The target is a DNA-binding HxlR family transcriptional regulator from Bacteroidota; the sequence shown may be one domain of it.

Target sequence: MKVIKDENLPDKEACAGSLKNVIDALYVLNGKWKLALILSLVQSSKRFNEIQQELTGISAKVLAKELKDLELNDFIKRNVYPTTPVSIIYEATGYSRTLKNVLGELSAWGEQHREKVKQSMRKQS

Starting design, a minibinder: SNAKLIDEYYSRASGLRSFFSSSLQFLEEYGDQGDPEIREIKSGLRDMISTLSDFLEFLERKRAQ

In silico complex, binder last:
Amino acid sequence: MKVIKDENLPDKEACAGSLKNVIDALYVLNGKWKLALILSLVQSSKRFNEIQQELTGISAKVLAKELKDLELNDFIKRNVYPTTPVSIIYEATGYSRTLKNVLGELSAWGEQHREKVKQSMRKQS
Amino acid sequence: SNAKLIDEYYSRASGLRSFFSSSLQFLEEYGDQGDPEIREIKSGLRDMISTLSDFLEFLERKRAQ
């Protein structure tokens, strides 16, 4: 008979390593503004000033840095159109549109993982 | 349409923050506080909890409109 805390539970070291890997994978999204910025651009493509107005309190210097970081990580695109004057439009990539599902899967997985780690530690005490 | 998307992000981000908060509390209570890897994991959890809290505040403002 296999109980809830039987041999099918993952190693405590593997569980802790998995949590660290999740945190590391999400670190690129760390900070006050990146998630809000991604959601803003998932909702619609926008110019710099439009983004700044929506994200109340962000400075232009911080917004420029956040947009550059997100572009380098392929969460957004910066489109430059040769109009007069030049038009710059920011938009979310297909990669960033899946973030909603990633957060959901991580939340569900994390609840199951945390419960397994707690059970494994009780067995060793 | 955007209201549904905001609600979906809110639910998922809220659940993930709850998971990270519980994990941090567990490590504070049962983790080896002298282990550098445990300290690193705790620091990462605090950063992610803060990040998700800021995002949830943004979503709450969007929902109030």

Every verdict on binding here rests on a score computed from a predicted interface, and the structures are predictions too; nothing was measured.

## Variant 1: Ile41Glu and Leu45Arg

We began with a pair of mutations in the binder's helix 2, Ile41Glu and Leu45Arg. The comment attached to them was that, by prediction, they seemed to hurt binding. In the starting design, Ile41 lay against the target's Leu19 and Lys20, and Leu45 against Leu19 and Ile23. With the mutations, no reliable arrangement of the complex emerged. Probably the two charged side chains were poorly suited to that greasy surface. The starting design remained the best so far.

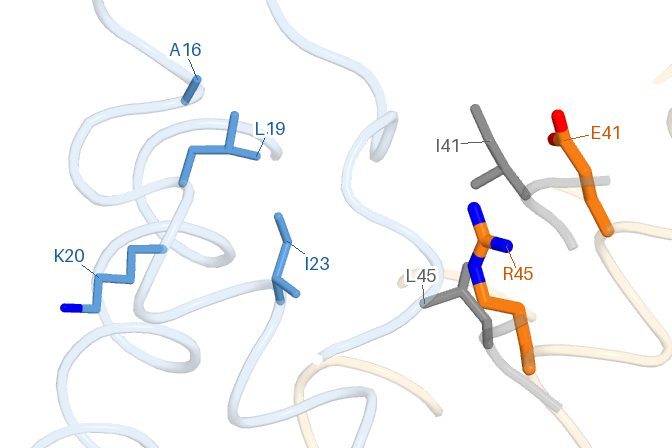
Ile41Glu and Leu45Arg in close-up, with the old side chains in gray, the new ones in orange, and the target's Ala16, Leu19, Lys20 and Ile23 in blue. These views use one predicted model apiece and draw its polar contacts as dashes; the text follows the consensus of the predictions, so the two can differ.

## Variant 2: Gly44Lys

Next came a single mutation in helix 2, Gly44Lys. If the binder took it on, its engagement with the target was expected to be severely impaired. Gly44 had made only a slight contact with the target's Ile23, so there was little to lose. The model gave no dependable pose for Lys44, and the old contacts don't explain so large a drop. The starting design stayed in place.

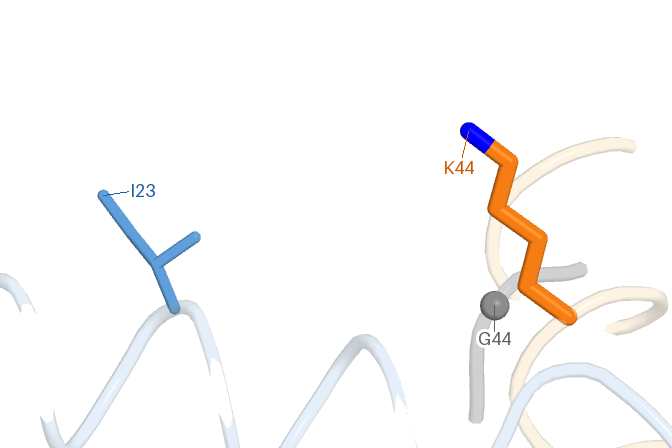
Gly44Lys, shown beside the target's Ile23.

## Variant 3: Phe20Tyr

The third variant changed helix 1 with Phe20Tyr. The predicted outcome was a destabilized complex with the target. Phe20 had been nestled against three target side chains, Leu19, Val22 and Leu26, all of them greasy. Tyrosine keeps the aromatic ring but adds a polar hydroxyl, which may have been unwelcome there. Since the pose was not trustworthy, that is only a guess. The starting design was kept.

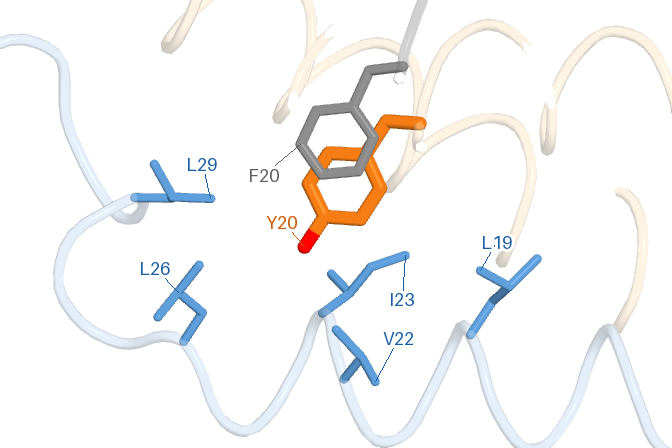
Phe20Tyr, with the target's Leu19, Val22, Ile23, Leu26 and Leu29.

## Variant 4: Asn2Asp and Leu5Arg

This variant carried two mutations near the start of helix 1, Asn2Asp and Leu5Arg. Set against the best design so far, it was predicted to be a much weaker binder of the target. Asn2 had only grazed the target's Gln43, while Leu5 had rested on Leu39. Neither replacement was placed with confidence. Swapping a greasy leucine for a charged arginine beside Leu39 is a plausible cause, but the two mutations were not tested apart. The starting design held.

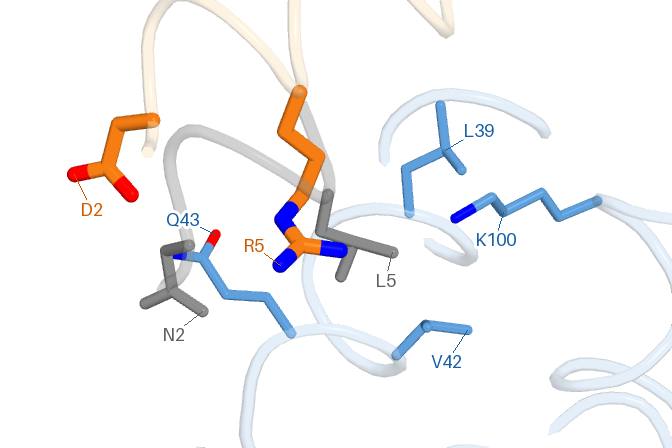
Asn2Asp and Leu5Arg, with the target's Leu39, Val42, Gln43 and Lys100.

## Variant 5: Phe19Thr and Leu52Asn

Here one mutation fell in each helix: Phe19Thr in helix 1 and Leu52Asn in helix 2. The comment was that the pair seemed, by prediction, to hurt binding badly. Phe19 had covered the target's Leu19, Gly110 and Arg114; Leu52 had made a light contact with Leu35. Both new side chains are more polar, and threonine is much smaller than phenylalanine, so lost greasy surface is the likely problem. No firm pose showed which change mattered more, and neither was kept.

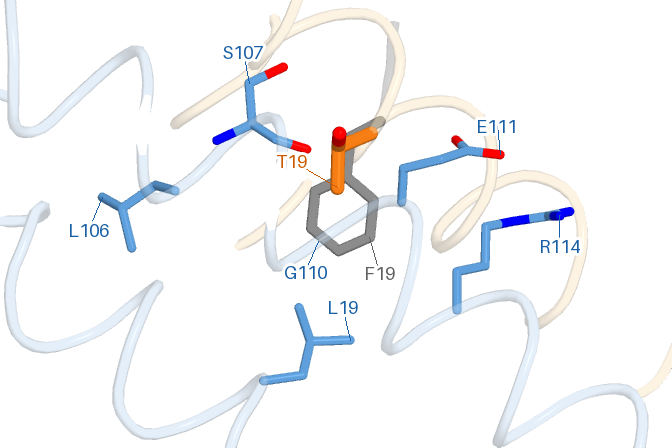
Phe19Thr, laid onto the earlier design's pose, with the target's Leu19, Leu106, Ser107, Gly110, Glu111 and Arg114.

## Variant 6: Glu8Lys and Phe55Leu

Then came Glu8Lys in helix 1 together with Phe55Leu in helix 2. If the binder took on both, its engagement with the target was expected to be severely impaired. Glu8 had formed a salt bridge with the target's Lys100, and Phe55 had sat against Leu35, Ala36 and Leu39. Lysine at position 8 would bring a second positive charge towards Lys100, a likely source of trouble. The share due to Phe55Leu is unknown. The starting design was still the best.

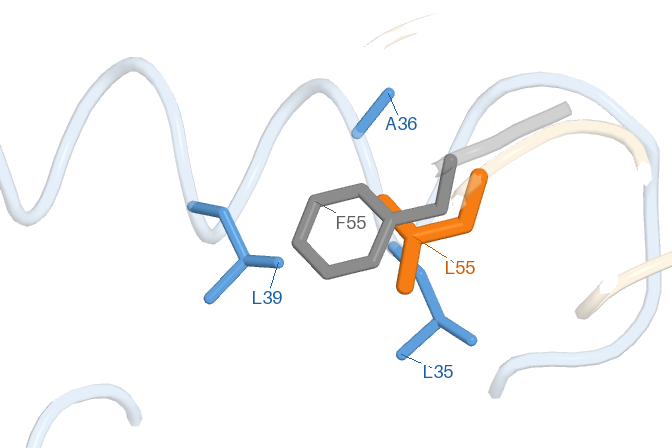
Phe55Leu, with the target's Leu35, Ala36 and Leu39.

## Variant 7: Tyr9Trp and Ser11Asp

Both mutations in this variant were in helix 1: Tyr9Trp and Ser11Asp. The predicted outcome was a more stable complex with the target. Trp9 touched the same four target residues as Tyr9 had: Leu39, Leu99, Lys100 and Leu103. Asp11 gained a faint contact with Ser107, where Ser11 had no steady one, while Glu8 lost its packing against Lys100. Tryptophan's larger aromatic surface may suit this mostly greasy patch, though the pair was never separated. Both mutations were carried forward in the new best design so far.

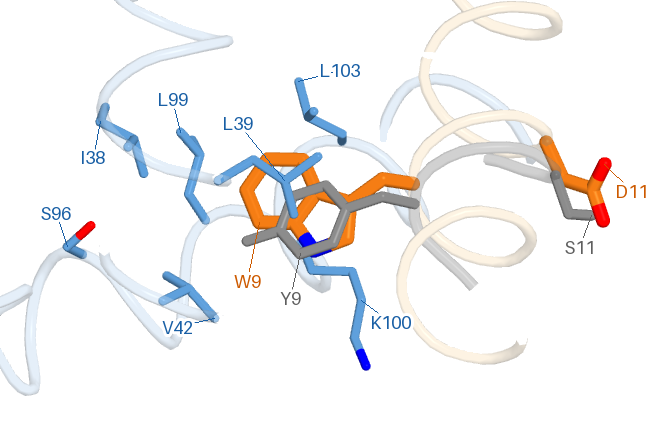
Tyr9Trp and Ser11Asp, with the target's Ile38, Leu39, Val42, Ser96, Leu99, Lys100 and Leu103.

## Variant 8: Gly44Phe

We returned to position 44 in helix 2, this time with Gly44Phe. Set against the best design so far, the variant was predicted to be a much weaker binder of the target. Glycine again had only a marginal contact with the target's Ile23. Phenylalanine is far bulkier, which may have been hard to accommodate, but with no dependable pose the contacts can't confirm it. Glycine stayed at 44.

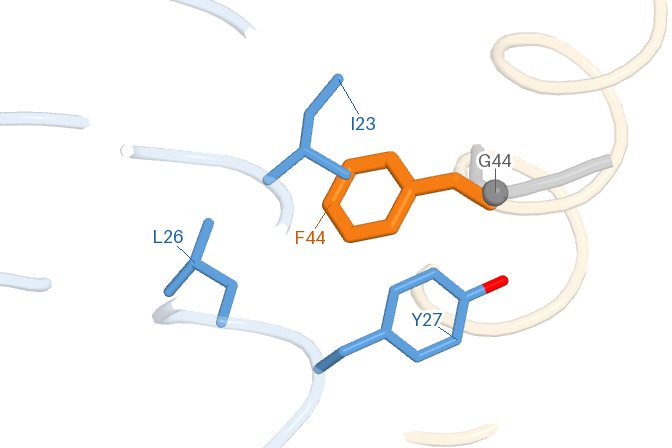
Gly44Phe, with the target's Ile23, Leu26 and Tyr27.

## Variant 9: Phe20Tyr

Phe20Tyr was now tried again, in the background with Trp9 and Asp11. The comment this time was that it seemed, by prediction, not to matter for binding. Phe20 had lain against the target's Val22 and Leu26. Tyr20 kept Val22, exchanged Leu26 for Ile23, and its side chain hydrogen-bonded to the backbone of Val22. Elsewhere, the binder's Asp47 and Met48 reached the target's Tyr27, while Leu45 lost Leu19. The gains and losses may simply have balanced. Phe20 was retained.

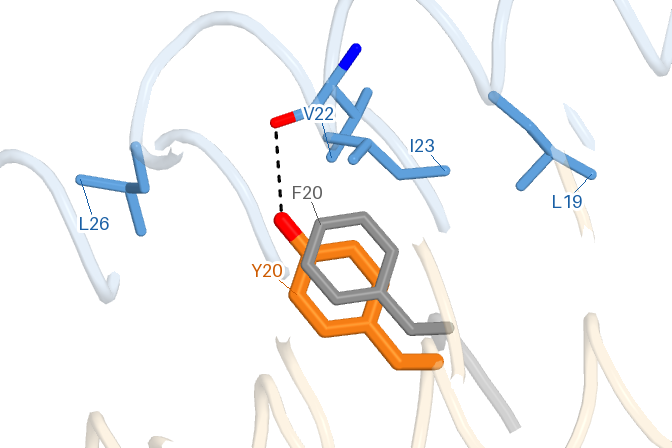
Phe20Tyr in the newer background, with the target's Leu19, Val22, Ile23 and Leu26.

## Variant 10: Ser23Asn and Asp54Glu

This variant paired Ser23Asn in helix 1 with Asp54Glu in helix 2. If the binder took on both, its engagement with the target was expected to be impaired. Yet Asn23 made a fuller contact with the target's Leu19 than Ser23 had, and Glu54 stayed beside Lys32, just as Asp54 had, with its negative charge intact. The listed contacts don't explain the decline. Neither mutation was kept.

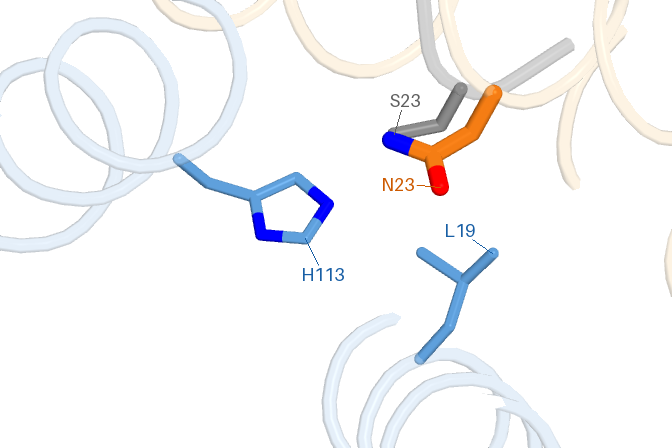
Ser23Asn, with the target's Leu19 and His113.

## Variant 11: Leu45Trp

Leu45Trp was a single mutation in helix 2. The predicted outcome was a strongly destabilized complex with the target. Leu45 had been in contact with the target's Leu19 and Ile23. Tryptophan is also largely greasy, so polarity is not the obvious culprit; its size may be, although the model offered no reliable pose to check. Leu45 stayed.

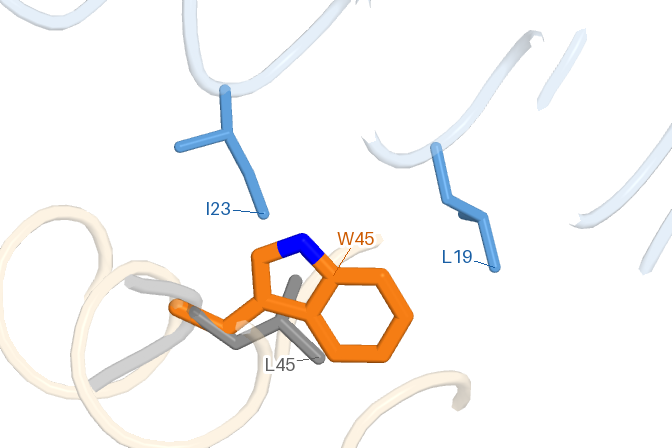
Leu45Trp, with the target's Leu19 and Ile23.

## Variant 12: Leu52Lys and Lys62Asp

Two more helix 2 mutations were tested together, Leu52Lys and Lys62Asp. Set against the best design so far, the variant was predicted to be a much weaker binder of the target. Leu52 had lightly touched the target's Leu35, and Lys62 had formed a salt bridge with Glu54. Aspartate at 62 would replace that attraction with two like charges, a reasonable suspect, though Leu52Lys could also have contributed. Both were dropped.

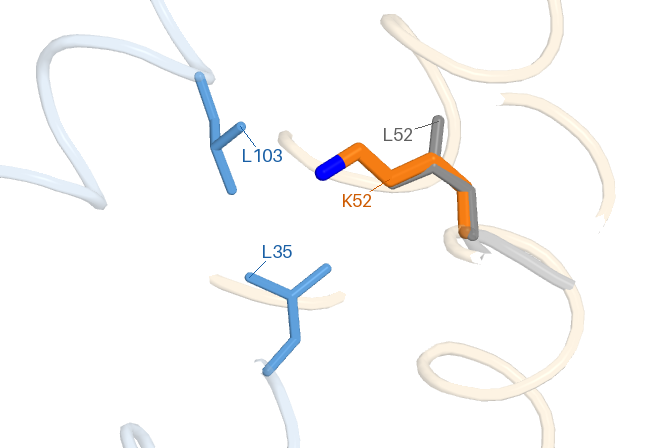
Leu52Lys, laid onto the earlier design's pose, with the target's Leu35 and Leu103.

## Variant 13: Phe20Val and Thr51Leu

Next we combined Phe20Val in helix 1 with Thr51Leu in helix 2. The comment was that the pair seemed, by prediction, to hurt binding badly. Phe20 had covered the target's Val22 and Leu26. Thr51 had touched Asn30 and used its side chain to hydrogen-bond to the backbone of Gly31. Leucine cannot make that hydrogen bond, and valine offers less surface than phenylalanine; either loss could have contributed. The previous best was unchanged.

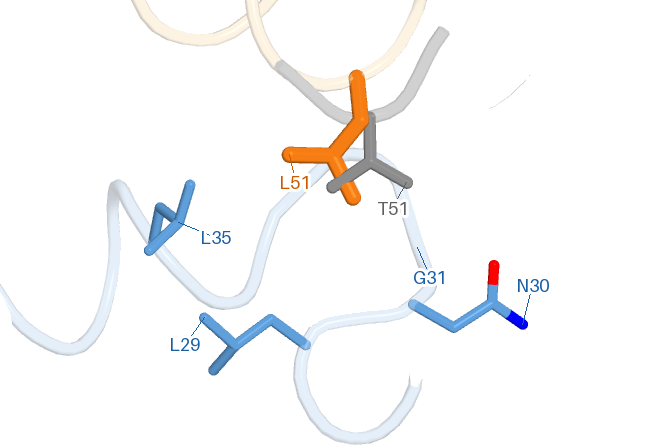
Thr51Leu, with the target's Leu29, Asn30, Gly31 and Leu35.

## Variant 14: Leu16Val and Phe20Glu

Both mutations here were in helix 1: Leu16Val and Phe20Glu. If the binder took them on, its engagement with the target was expected to be impaired. Val16 kept Leu16's contact with the target's Leu106 and added Leu103 and Ser107. Glu20, by contrast, lost Val22 and kept only a weak touch on Leu26. A charged side chain in a greasy spot probably explains that loss of contact, but the pair cannot prove which mutation set the outcome. Neither was kept.

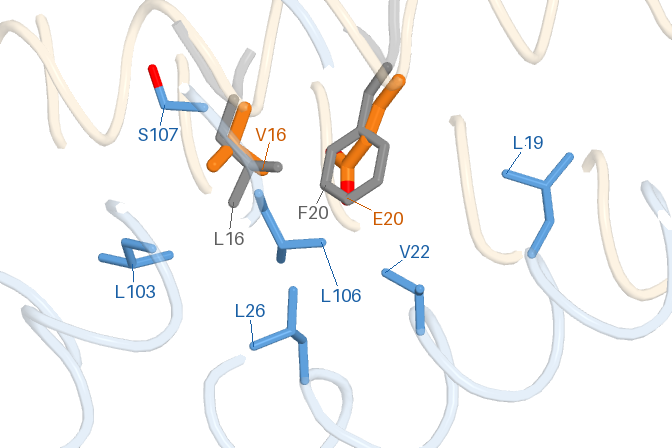
Leu16Val and Phe20Glu, with the target's Leu19, Val22, Leu26, Leu103, Leu106 and Ser107.

## Variant 15: Arg12Pro and Gly44Lys

Arg12Pro in helix 1 was now joined by Gly44Lys in helix 2. The predicted outcome was a far more stable complex with the target. Pro12 kept Leu103 but gave up Arg12's contacts with Lys100 and Gly104, including a side-chain hydrogen bond to the backbone of Lys100. Lys44 touched Ile23 and Tyr27 and formed a salt bridge with Asp24, a natural match of opposite charges. Asn2 also gained a hydrogen bond to Gln43. Because Gly44Lys alone had done badly in the starting design, neither mutation can claim the credit. Both were carried forward.

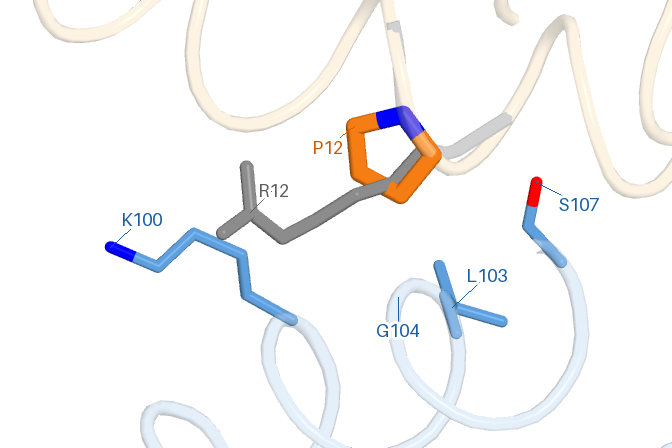
Arg12Pro, with the target's Lys100, Leu103, Gly104 and Ser107.

## Variant 16: Phe20Glu

Phe20Glu was then tried alone in helix 1. Set against the best design so far, the variant was predicted to be a much weaker binder of the target. Phe20 was now touching four greasy target residues, Leu19, Val22, Ile23 and Leu26. A negatively charged glutamate is probably ill suited to them, and the model found no firm pose for it. Phe20 remained.

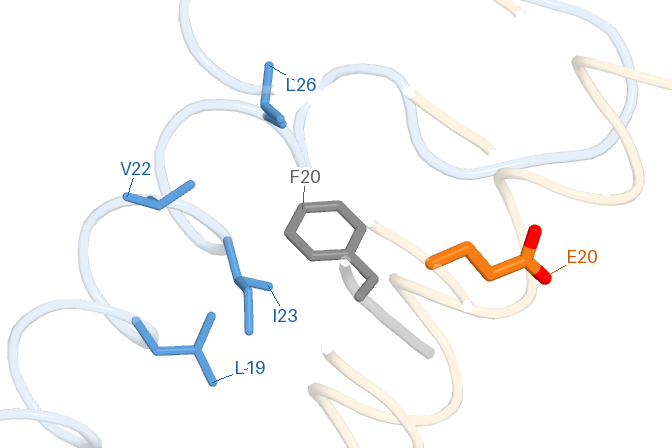
Phe20Glu, laid onto the earlier design's pose, with the target's Leu19, Val22, Ile23 and Leu26.

## Variant 17: Leu16Glu and Asp47Ile

This pair put Leu16Glu in helix 1 and Asp47Ile in helix 2. The comment was that, by prediction, it seemed to hurt binding badly. Leu16 had rested on the target's Leu106, while Asp47 had touched and hydrogen-bonded to Tyr27. The swap put a charge where the greasy contact had been and removed the side chain that made the hydrogen bond. Either change could plausibly have done harm, and both were discarded.

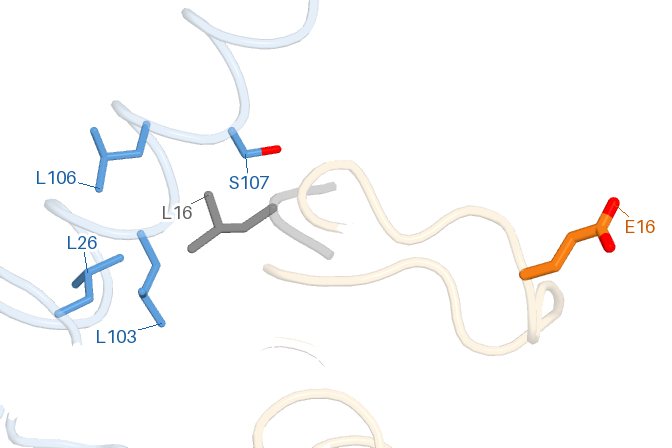
Leu16Glu, laid onto the earlier design's pose, with the target's Leu26, Leu103, Leu106 and Ser107.

## Variant 18: Asn2Trp

Asn2Trp was a single mutation near the start of helix 1. If the binder took it on, its engagement with the target was expected to be enhanced. Asn2 had offered one hydrogen bond, to the target's Gln43. Trp2 kept that bond, added another to Glu54, and lay against Leu39, Ser40, Gln43 and Glu54. The binder's Phe58 and Leu59 lost their contacts with Leu39, but tryptophan's broad surface and its ability to hydrogen-bond probably outweighed that. Trp2 was carried forward.

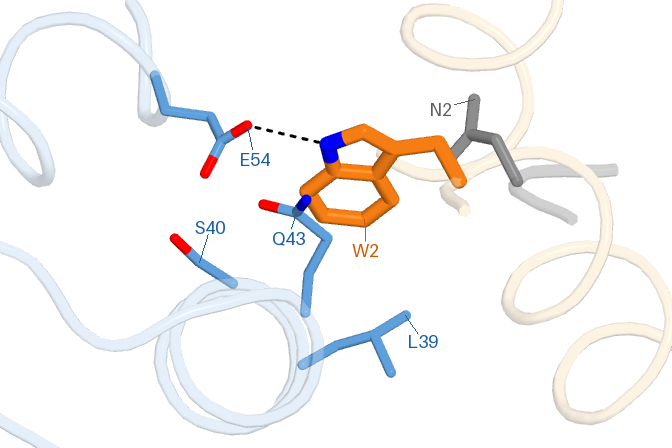
Asn2Trp, with the target's Leu39, Ser40, Gln43 and Glu54.

## Variant 19: Thr51Asn and Phe58Val

Two helix 2 mutations were made together here, Thr51Asn and Phe58Val. The predicted outcome was a strongly destabilized complex with the target. Thr51 had hydrogen-bonded to Asn30 and to the backbone of Gly31; Asn51 instead bonded to the backbone of Leu29. Phe58 had covered Ala36 and Leu55, but the smaller Val58 only brushed Ala36. Lost surface at 58 and altered bonding at 51 are both candidates. Neither mutation was kept.

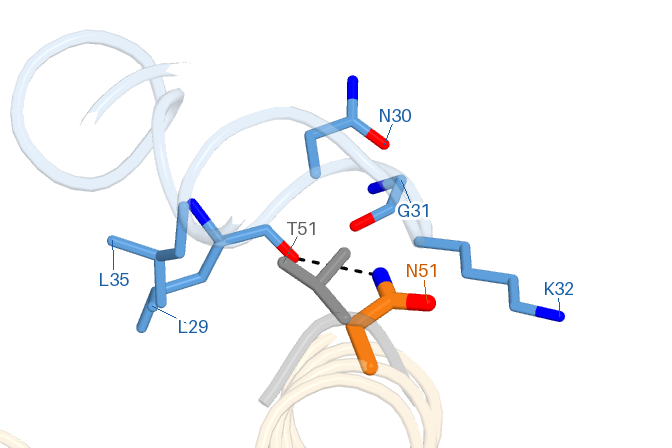
Thr51Asn, with the target's Leu29, Asn30, Gly31, Lys32 and Leu35.

## What this target wants from a binder

The best design overall was the Asn2Trp variant, which also carried Tyr9Trp, Ser11Asp, Arg12Pro and Gly44Lys. It was predicted to bind far better than the starting design.

Final design: SWAKLIDEWYDPASGLRSFFSSSLQFLEEYGDQGDPEIREIKSKLRDMISTLSDFLEFLERKRAQ

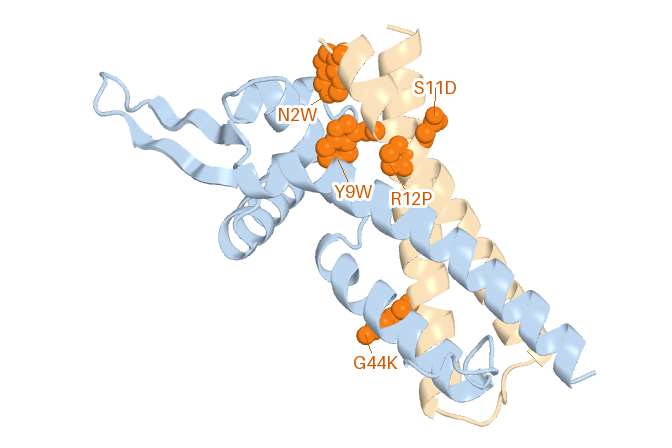
The whole final complex, with the target in pale blue, the binder in pale orange, and the side chains that differ from the start as orange spheres.

The predictions favor a greasy, largely aromatic face on helix 1. Trp2 has the clearest support, having been tested alone. Trp9 fits the patch around Leu39, Leu99 and Leu103, though it arrived with Asp11. Position 20 wants phenylalanine: tyrosine ranged from worse to neutral, and glutamate alone did great harm. Leu5, Leu16 and Phe19 look important too, but their replacements were tested only in pairs.

On helix 2, Leu45 suits Leu19 and Ile23, and even tryptophan was a poor substitute. Ile41, Phe55 and Phe58 add greasy contacts, and Thr51 adds hydrogen bonds at the Asn30–Gly31 loop, again with evidence only from pairs.

Charges are best matched to their partners: Glu8 with Lys100, Lys44 with Asp24, Lys62 with Glu54. Position 44 calls for caution, since lysine did badly alone in the starting design and well only later, alongside Pro12.

What to avoid, on these predictions, is charge against the greasy patches, like charges facing each other, and the loss of large side chains that cover the target.